# Designing a minibinder against a NIPSNAP family protein

Our target is a NIPSNAP family containing protein from Labrys.

Here is the target sequence: MIYQLRIYEIFEHNKAAFHARFRDHAVRIMKTYGFDFVSLWETATPERTEFVYLLRWPDAETMKAAWDRFMADEEWQRIKNETVARDGKMVGAIEDRTMQAVDYAPVI

And here is the minibinder we start from: NNKKIEEMTFEEFKEEFREEAAKIKAKVAKQFGADSESLAEQVLKNLFKKFKGEKDKELVRKKLPEAADIAMET

Predicted starting complex, target first:
């Protein structure tokens, strides 16, 4: 079991559009490719507003295959292009951390 | 010889825009880690599809950075 932490820079002026796109489209499409969402959050630092989500995978091979298929999804590519044309850029920097539980971690 | 994007193979597209492709591969590796070559390839395929109707290589070269950012968006 491995975990994948995703941290997106998002922008206050259009984060409502970002959340609408992620809530209404990205989550649904990602689930069809086997993405398992542990939880999703928003937070802010002095530097930026962040959208954060944690995924769970049985192994790295499953994770890589799912990402390849999701990134090839034609509906998702169309939605990204349409929403950026309408609402502007909604995502800035993206950080990714693949993690294993330590042996004292609570079960999640 | 000014071959249109729609007339290129994917391999010809990668060679024509090899400098841009190298930058995209580096960005994908930064985002997803060193074992990310298949994702970078998929991003490049998405860009090839996006620009297949274009005839102006220099216009494509100018638009690639922004289009890559969108294609890499998750």
């Amino acid at each position: 079991m491995i975990y994948q932490l995703r941290i997106y820079e998002i922008f206050e002026h259009n984060k409502a559009a970002f959340h609408a796109r992620f809530r209404d489209h990205a989550v649904r499409i990602m689930k069809t490719y086997g993405f398992d969402f542990v939880s999703l959050w928003e937070t802010a630092t002095p530097e930026r507003t962040e959208f954060v989500y944690l995924l769970r995978w049985p192994d790295a091979e499953t994770m890589k295959a799912a990402w390849d298929r999701f990134m090839a999804d034609e509906e998702w590519q169309r939605i990204k292009n349409e929403t950026v044309a309408r609402d502007g850029k909604m995502v800035g920097a993206i950080e990714d951390r693949t993690m294993q539980a330590v042996d004292y971690a609570p079960v999640i | 010889n000014n071959k249109k994007i729609e007339e290129m193979t994917f391999e010809e597209f990668k060679e024509e825009f090899r400098e841009e492709a190298a930058k995209i591969k580096a960005k994908v590796a930064k985002q997803f880690g060193a074992d990310s070559e298949s994702l970078a390839e998929q991003v490049l395929k998405n860009l090839f599809k996006k620009f297949k109707g274009e005839k102006d290589k220099e216009l494509v070269r100018k638009k690639l950075p922004e289009a890559a950012d969108i294609a890499m968006e998750t």

Every structure and binding effect we discuss is computed rather than measured.

## 1. Leu39 to Arg

We begin in the binder's third helix with Leu39 to Arg, and the predicted call is worse. Leucine rests against the target's Trp67 and Met71, whereas arginine reaches only Trp67. Nearby, the binder's Phe32 loses the target's Arg6 and Trp67, and its Asp35 loses a salt bridge to the target's Lys64. A long, charged side chain seems ill suited to this greasy patch.

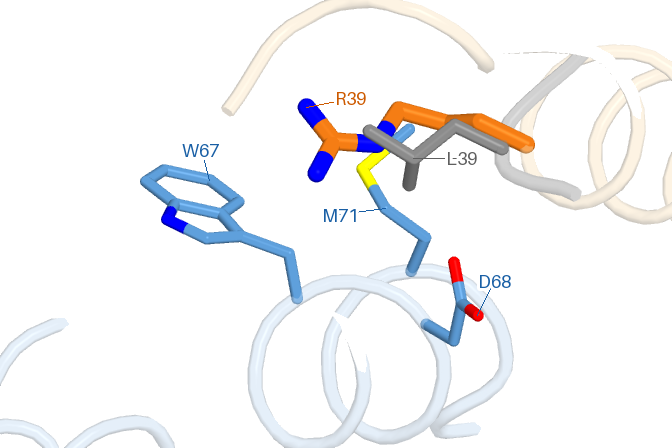
Leu39 to Arg beside Trp67, Asp68 and Met71, with the old side chain in gray, the new one in orange and target residues in blue. In every panel, a dashed line is a polar contact in that particular model; a bond that most other predictions lack is treated as absent in the text.

## 2. Leu39 to Phe

As a result of Leu39 to Phe, predicted affinity decreases. This candidate has no reliable pose, so we cannot say what replaces leucine's contacts with the target's Trp67 and Met71. Phenylalanine is hydrophobic too, which suggests that size and shape also matter here.

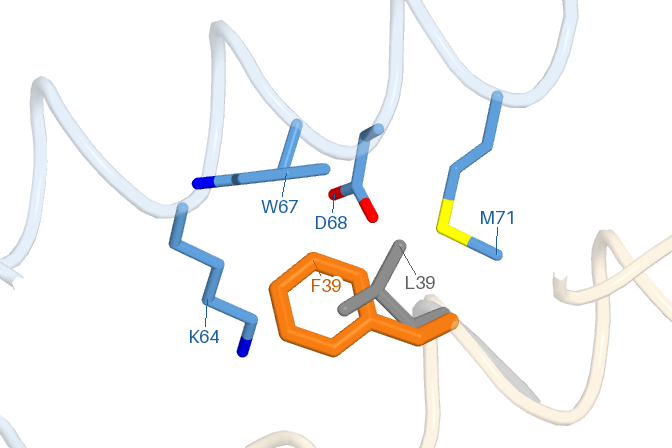
Leu39 to Phe, with the target's Lys64, Trp67, Asp68 and Met71.

## 3. Met72 to Tyr

The binder with Met72 to Tyr is predicted to underperform the parent sequence, our best design so far. This methionine, in the binder's fourth helix, only grazes the target's Met71. With tyrosine, the placement of the binder becomes uncertain. A rigid ring may be hard to accommodate, but that faint original contact does little to explain the result.

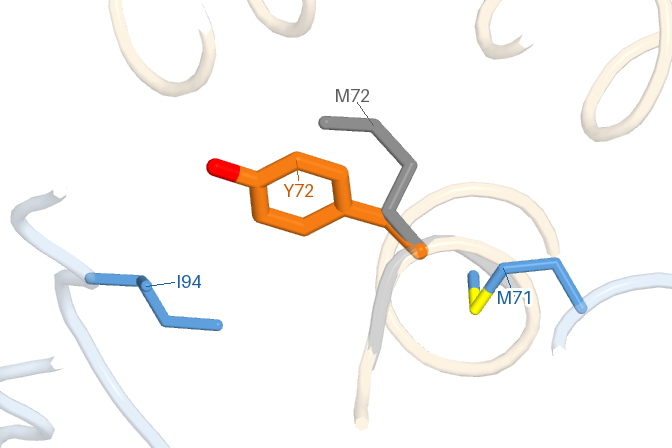
Met72 to Tyr, near the target's Met71 and Ile94.

## 4. Asp35 to Ile

Our next mutant, Asp35 to Ile, is classed as neutral for predicted affinity. From a binder loop, aspartate lies against the target's Lys64 and forms a salt bridge with it. Isoleucine gives up the charge but touches the target's Met63, Lys64 and Trp67, while the backbone of the binder's Gln31 gains a hydrogen bond to the target's Arg6. The exchange appears to be even, and we keep aspartate.

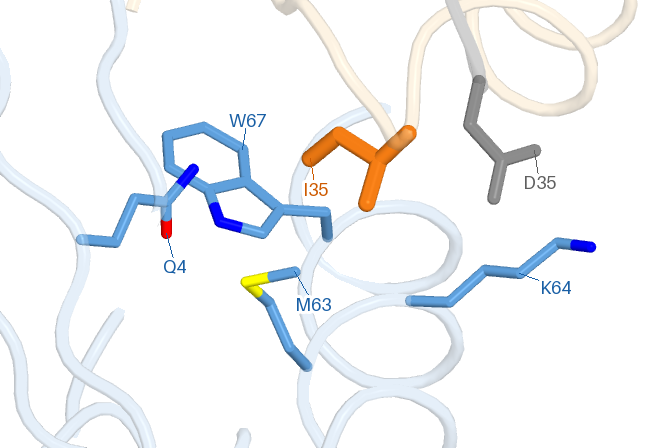
Asp35 to Ile, with the old binder laid onto the new pose and the target's Gln4, Met63, Lys64 and Trp67.

## 5. Glu73 to Pro

For Glu73 to Pro, the predicted call is no real difference. In the binder's tail, glutamate forms a salt bridge with the target's Arg21, touches Val91 and bonds through its backbone to Lys80. Proline instead meets the target's Trp67 and Met71, its backbone bonding to Arg6.

The neighbors rearrange too. The binder's Met72 takes over from Ala71 in bonding to the target's Lys80, and the binder's Thr74 loses its hydrogen bonds to the target's Arg6 and Tyr8. The tail apparently has another, comparable way to settle. Glutamate stays.

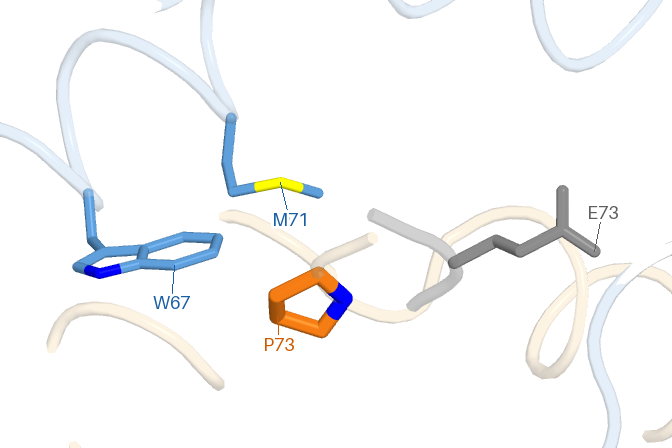
Glu73 to Pro, with the old binder laid onto the new pose and the target's Trp67 and Met71.

## 6. Gln42 to Lys

With Gln42 to Lys, predicted affinity falls sharply. Glutamine, in the binder's third helix, lies over the target's Met71 and Ala72, while the lysine candidate finds no dependable pose. Both of those target side chains are nonpolar, so the likely difficulty is the cost of burying a charge against them.

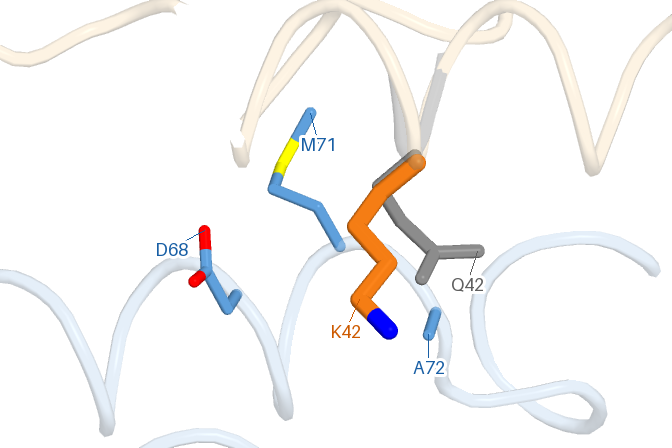
Gln42 to Lys, with the target's Asp68, Met71 and Ala72.

## 7. Val43 to Gly

The binder carrying Val43 to Gly is expected to bind less well than the parent sequence. Neither residue makes lasting contact with the target, so the contacts offer no explanation. Glycine does tend to destabilize helices, however, and it may loosen the third helix, which presents several of the binder's interface residues.

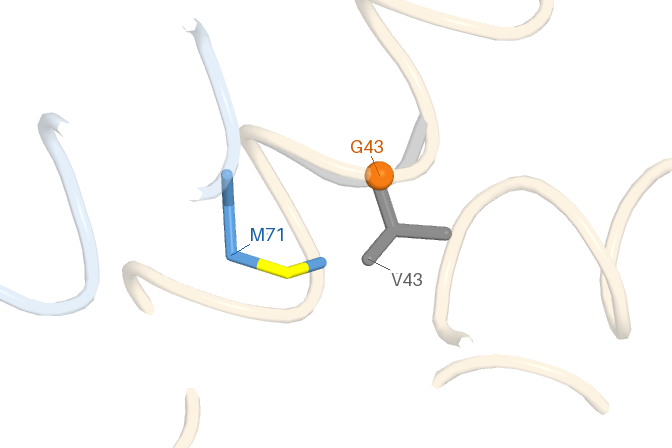
Val43 to Gly, with the target's Met71.

## 8. Lys50 to Arg

Lys50 to Arg falls into the neutral class for predicted affinity. Farther along the binder's third helix, lysine donates a hydrogen bond to the target's Asn81, and arginine does the same. Either long, positively charged donor seems able to do the job, so the parent sequence is unchanged.

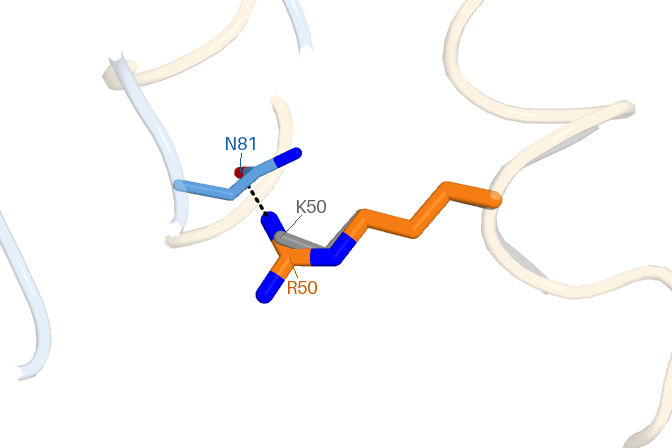
Lys50 to Arg, with the target's Asn81.

## 9. Gln42 to Ile

Now we try Gln42 to Ile, and the predicted call is better. Isoleucine preserves glutamine's contacts with the target's Met71 and Ala72 and also leans against Asp68. Think back to lysine at this position: the surface seems to prefer a compact hydrocarbon to a polar or charged tip. Ile42 becomes part of the parent sequence.

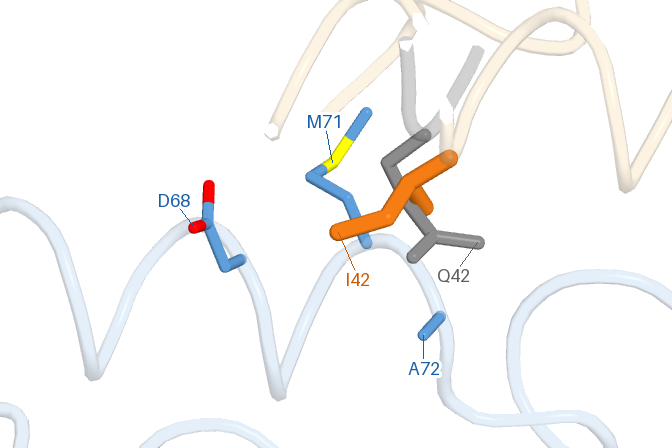
Gln42 to Ile, with the target's Asp68, Met71 and Ala72.

## 10. Phe32 to Met

As a result of Phe32 to Met, predicted affinity increases. From the binder's second helix, phenylalanine touches the target's Arg6 and Trp67, and methionine here retains only Trp67. Next door, the binder's Gln31 now bonds to the target's Arg6 through its backbone instead of its side chain.

Notice that the gain comes without any new partner for residue 32. A slimmer, flexible side chain may simply let the helix sit more comfortably. We carry Met32 forward alongside Ile42.

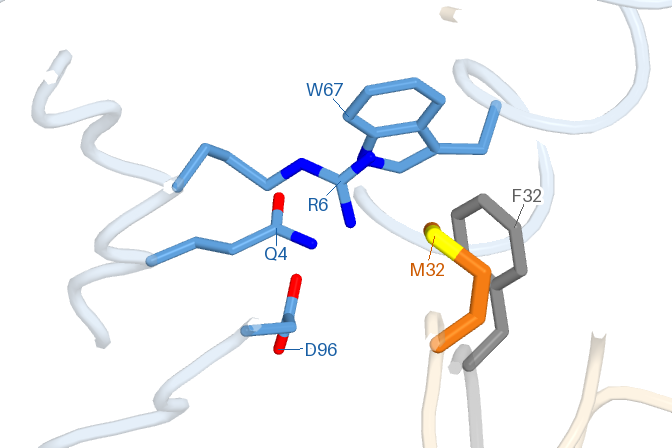
Phe32 to Met, with the target's Gln4, Arg6, Trp67 and Asp96.

## 11. Lys23 to Glu

The binder with Lys23 to Glu is predicted to roughly match the parent sequence. This position in the binder's second helix has no persistent contact with the target before or after the substitution. That is probably why even a charge reversal matters so little. We keep lysine.

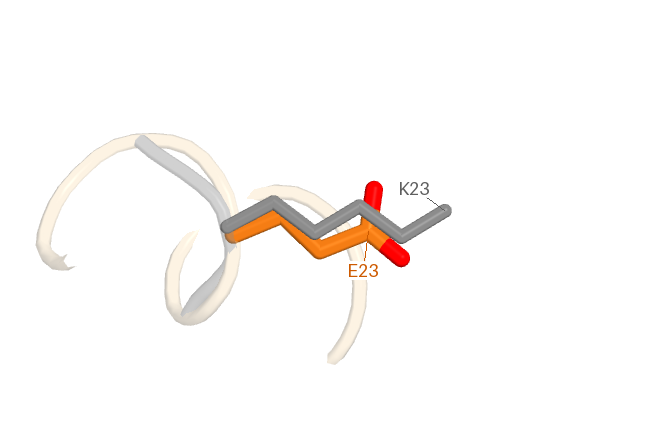
Lys23 to Glu, with no target residue close enough to be drawn.

## 12. Leu39 to Ile

The mutant Leu39 to Ile is classed as enhancing predicted affinity. In the current parent sequence, leucine touches the target's Met71 and makes a backbone hydrogen bond with Asp68. Isoleucine trades that bond for snug contact with Trp67, Asp68 and Met71. Meanwhile, the binder's Ser38 gains a hydrogen bond to the target's Lys64, and the binder's Asp35 loses its salt bridge there.

Leucine and isoleucine are isomers, so the advantage presumably lies in shape, with branching close to the backbone fitting this patch. Ile39 joins Met32 and Ile42.

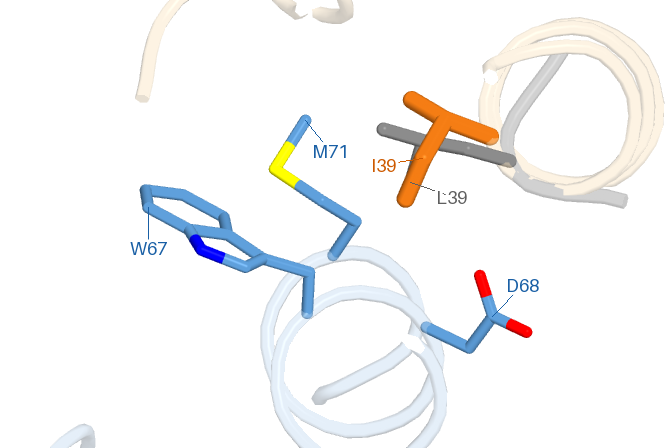
Leu39 to Ile, with the target's Trp67, Asp68 and Met71.

## 13. Glu73 to Trp

For Glu73 to Trp, the predicted call is much worse. Tryptophan keeps the backbone bond to the target's Lys80 and spreads over Arg21, Val84, Lys89 and Val91, but gives up the salt bridge to Arg21. The binder's Asp69 also loses its salt bridge to the target's Lys89, and the binder's Ile70 parts from the target's Asn81.

Remember that proline removed the Arg21 salt bridge at no apparent cost, so that loss alone is an unlikely explanation. More plausibly, the bulky ring disturbs its neighbors without enough compensation.

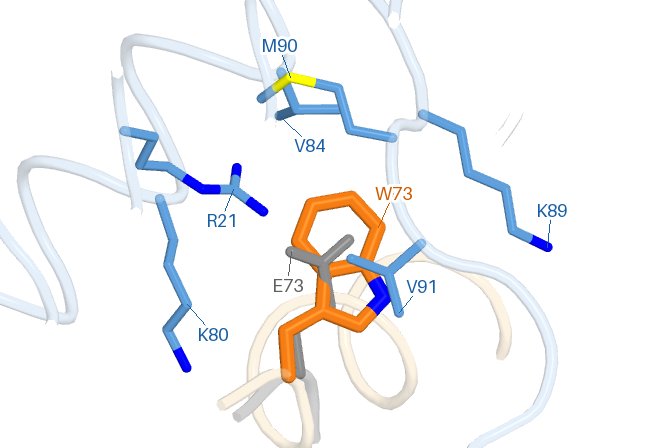
Glu73 to Trp, with the target's Arg21, Lys80, Val84, Lys89, Met90 and Val91.

## 14. Asn46 to His

Following Asn46 to His, predicted affinity drops steeply. From the binder's third helix, asparagine hydrogen-bonds to the backbone of the target's Met71 and rests against Gln77. Histidine touches Asn81 instead, and the whole pose moves. The binder's Ile42 and Ala71 pick up the target's Gln77, but its Gln31 and Met32 let go of the target's Arg6, Ile94 and Trp67. We can infer that the small amide helps hold the binder in register.

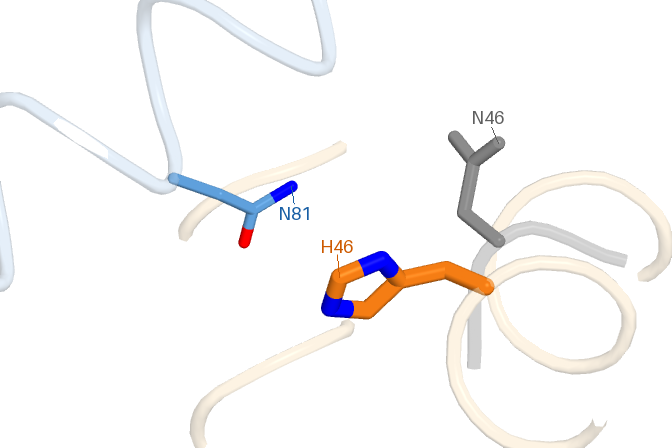
Asn46 to His, with the old binder laid onto the new pose and the target's Asn81.

## 15. Ile42 to His

The binder with Ile42 to His is predicted to fall far short of the parent sequence. Where isoleucine covers the target's Asp68, Met71 and Ala72, histidine reaches only Ala72. Hydrogen bonds disappear on either side, from the binder's Ser38 to the target's Lys64 and from the binder's Asn46 to the target's Met71 backbone. A flat, polar ring probably keeps this helix from seating properly.

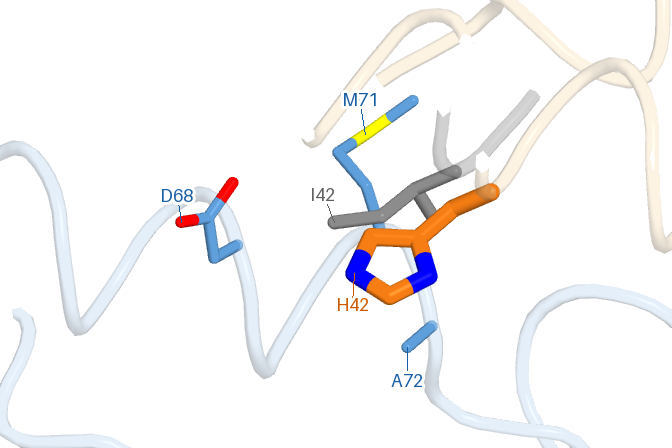
Ile42 to His, with the target's Asp68, Met71 and Ala72.

## 16. Met32 to Tyr

We class Met32 to Tyr as strongly reducing predicted affinity. In the present parent sequence, methionine touches both Arg6 and Trp67 of the target, and so does tyrosine. The visible change is at the binder's Ile39, which loses the target's Trp67 and Asp68. Since methionine also improves on phenylalanine, a reasonable reading is that an aromatic ring crowds this site.

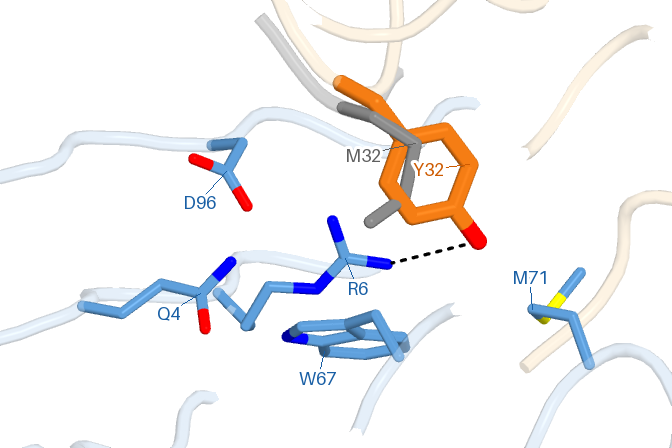
Met32 to Tyr, with the target's Gln4, Arg6, Trp67, Met71 and Asp96.

## 17. Ala71 to Val

For Ala71 to Val, the predicted call is far worse. In the binder's fourth helix, both residues make a backbone hydrogen bond to the target's Lys80, but with valine the binder's Ile70 loses touch with the target's Asn81. That modest change hardly explains so large an effect. Valine's extra bulk, or its weaker liking for helices, may be responsible.

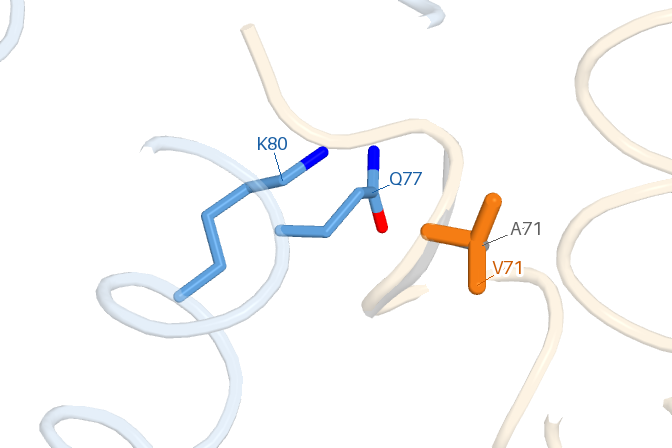
Ala71 to Val, with the target's Gln77 and Lys80.

## What this target wants from a binder

The best design combines Gln42 to Ile, Phe32 to Met and Leu39 to Ile. It is predicted to bind far better than our starting design, and its interface is modelled with confidence.

Here is its sequence: NNKKIEEMTFEEFKEEFREEAAKIKAKVAKQMGADSESIAEIVLKNLFKKFKGEKDKELVRKKLPEAADIAMET

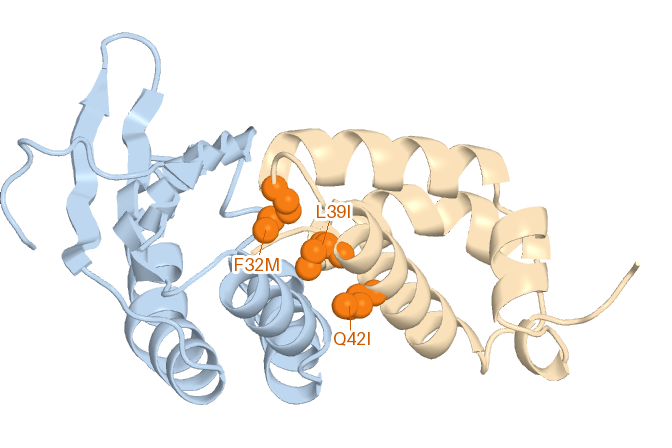
The final complex, with the target in pale blue, the binder in pale orange and the side chains that differ from the start as orange spheres.

So what do the predictions favor? At the center, they favor medium-sized, nonaromatic hydrophobic side chains against the target's helix bearing Trp67, Asp68, Met71 and Ala72. That means isoleucine at binder positions 39 and 42, and flexible methionine at 32, between the target's Arg6 and Trp67.

Around this core, they favor keeping the binder's Asn46, which bonds to the target's Met71 backbone, and a small Ala71 beside the target's Lys80. Binder position 50 accepts lysine or arginine as a donor to the target's Asn81, while 35 accepts aspartate or isoleucine. Position 73 works with glutamate, which pairs with the target's Arg21, or with proline in a rearranged tail.

Other binder residues contribute to the modelled interface but remain untested. Gln31 meets the target's Arg6 and Ile94, Ser38 bonds to its Lys64 and Asp68, and Asp69 pairs with its Lys89. Ile70 lies on the target's Lys80, Asn81 and Val84, and Thr74 bonds to its Arg6 and Tyr8.

Finally, the predictions argue against positive charge at binder positions 39 and 42, glycine at 43, valine at 71, and aromatic rings at 32, 39, 42, 46, 72 and 73. On this target, they favor a side chain that fits and leaves its neighbors seated over one that simply covers more surface.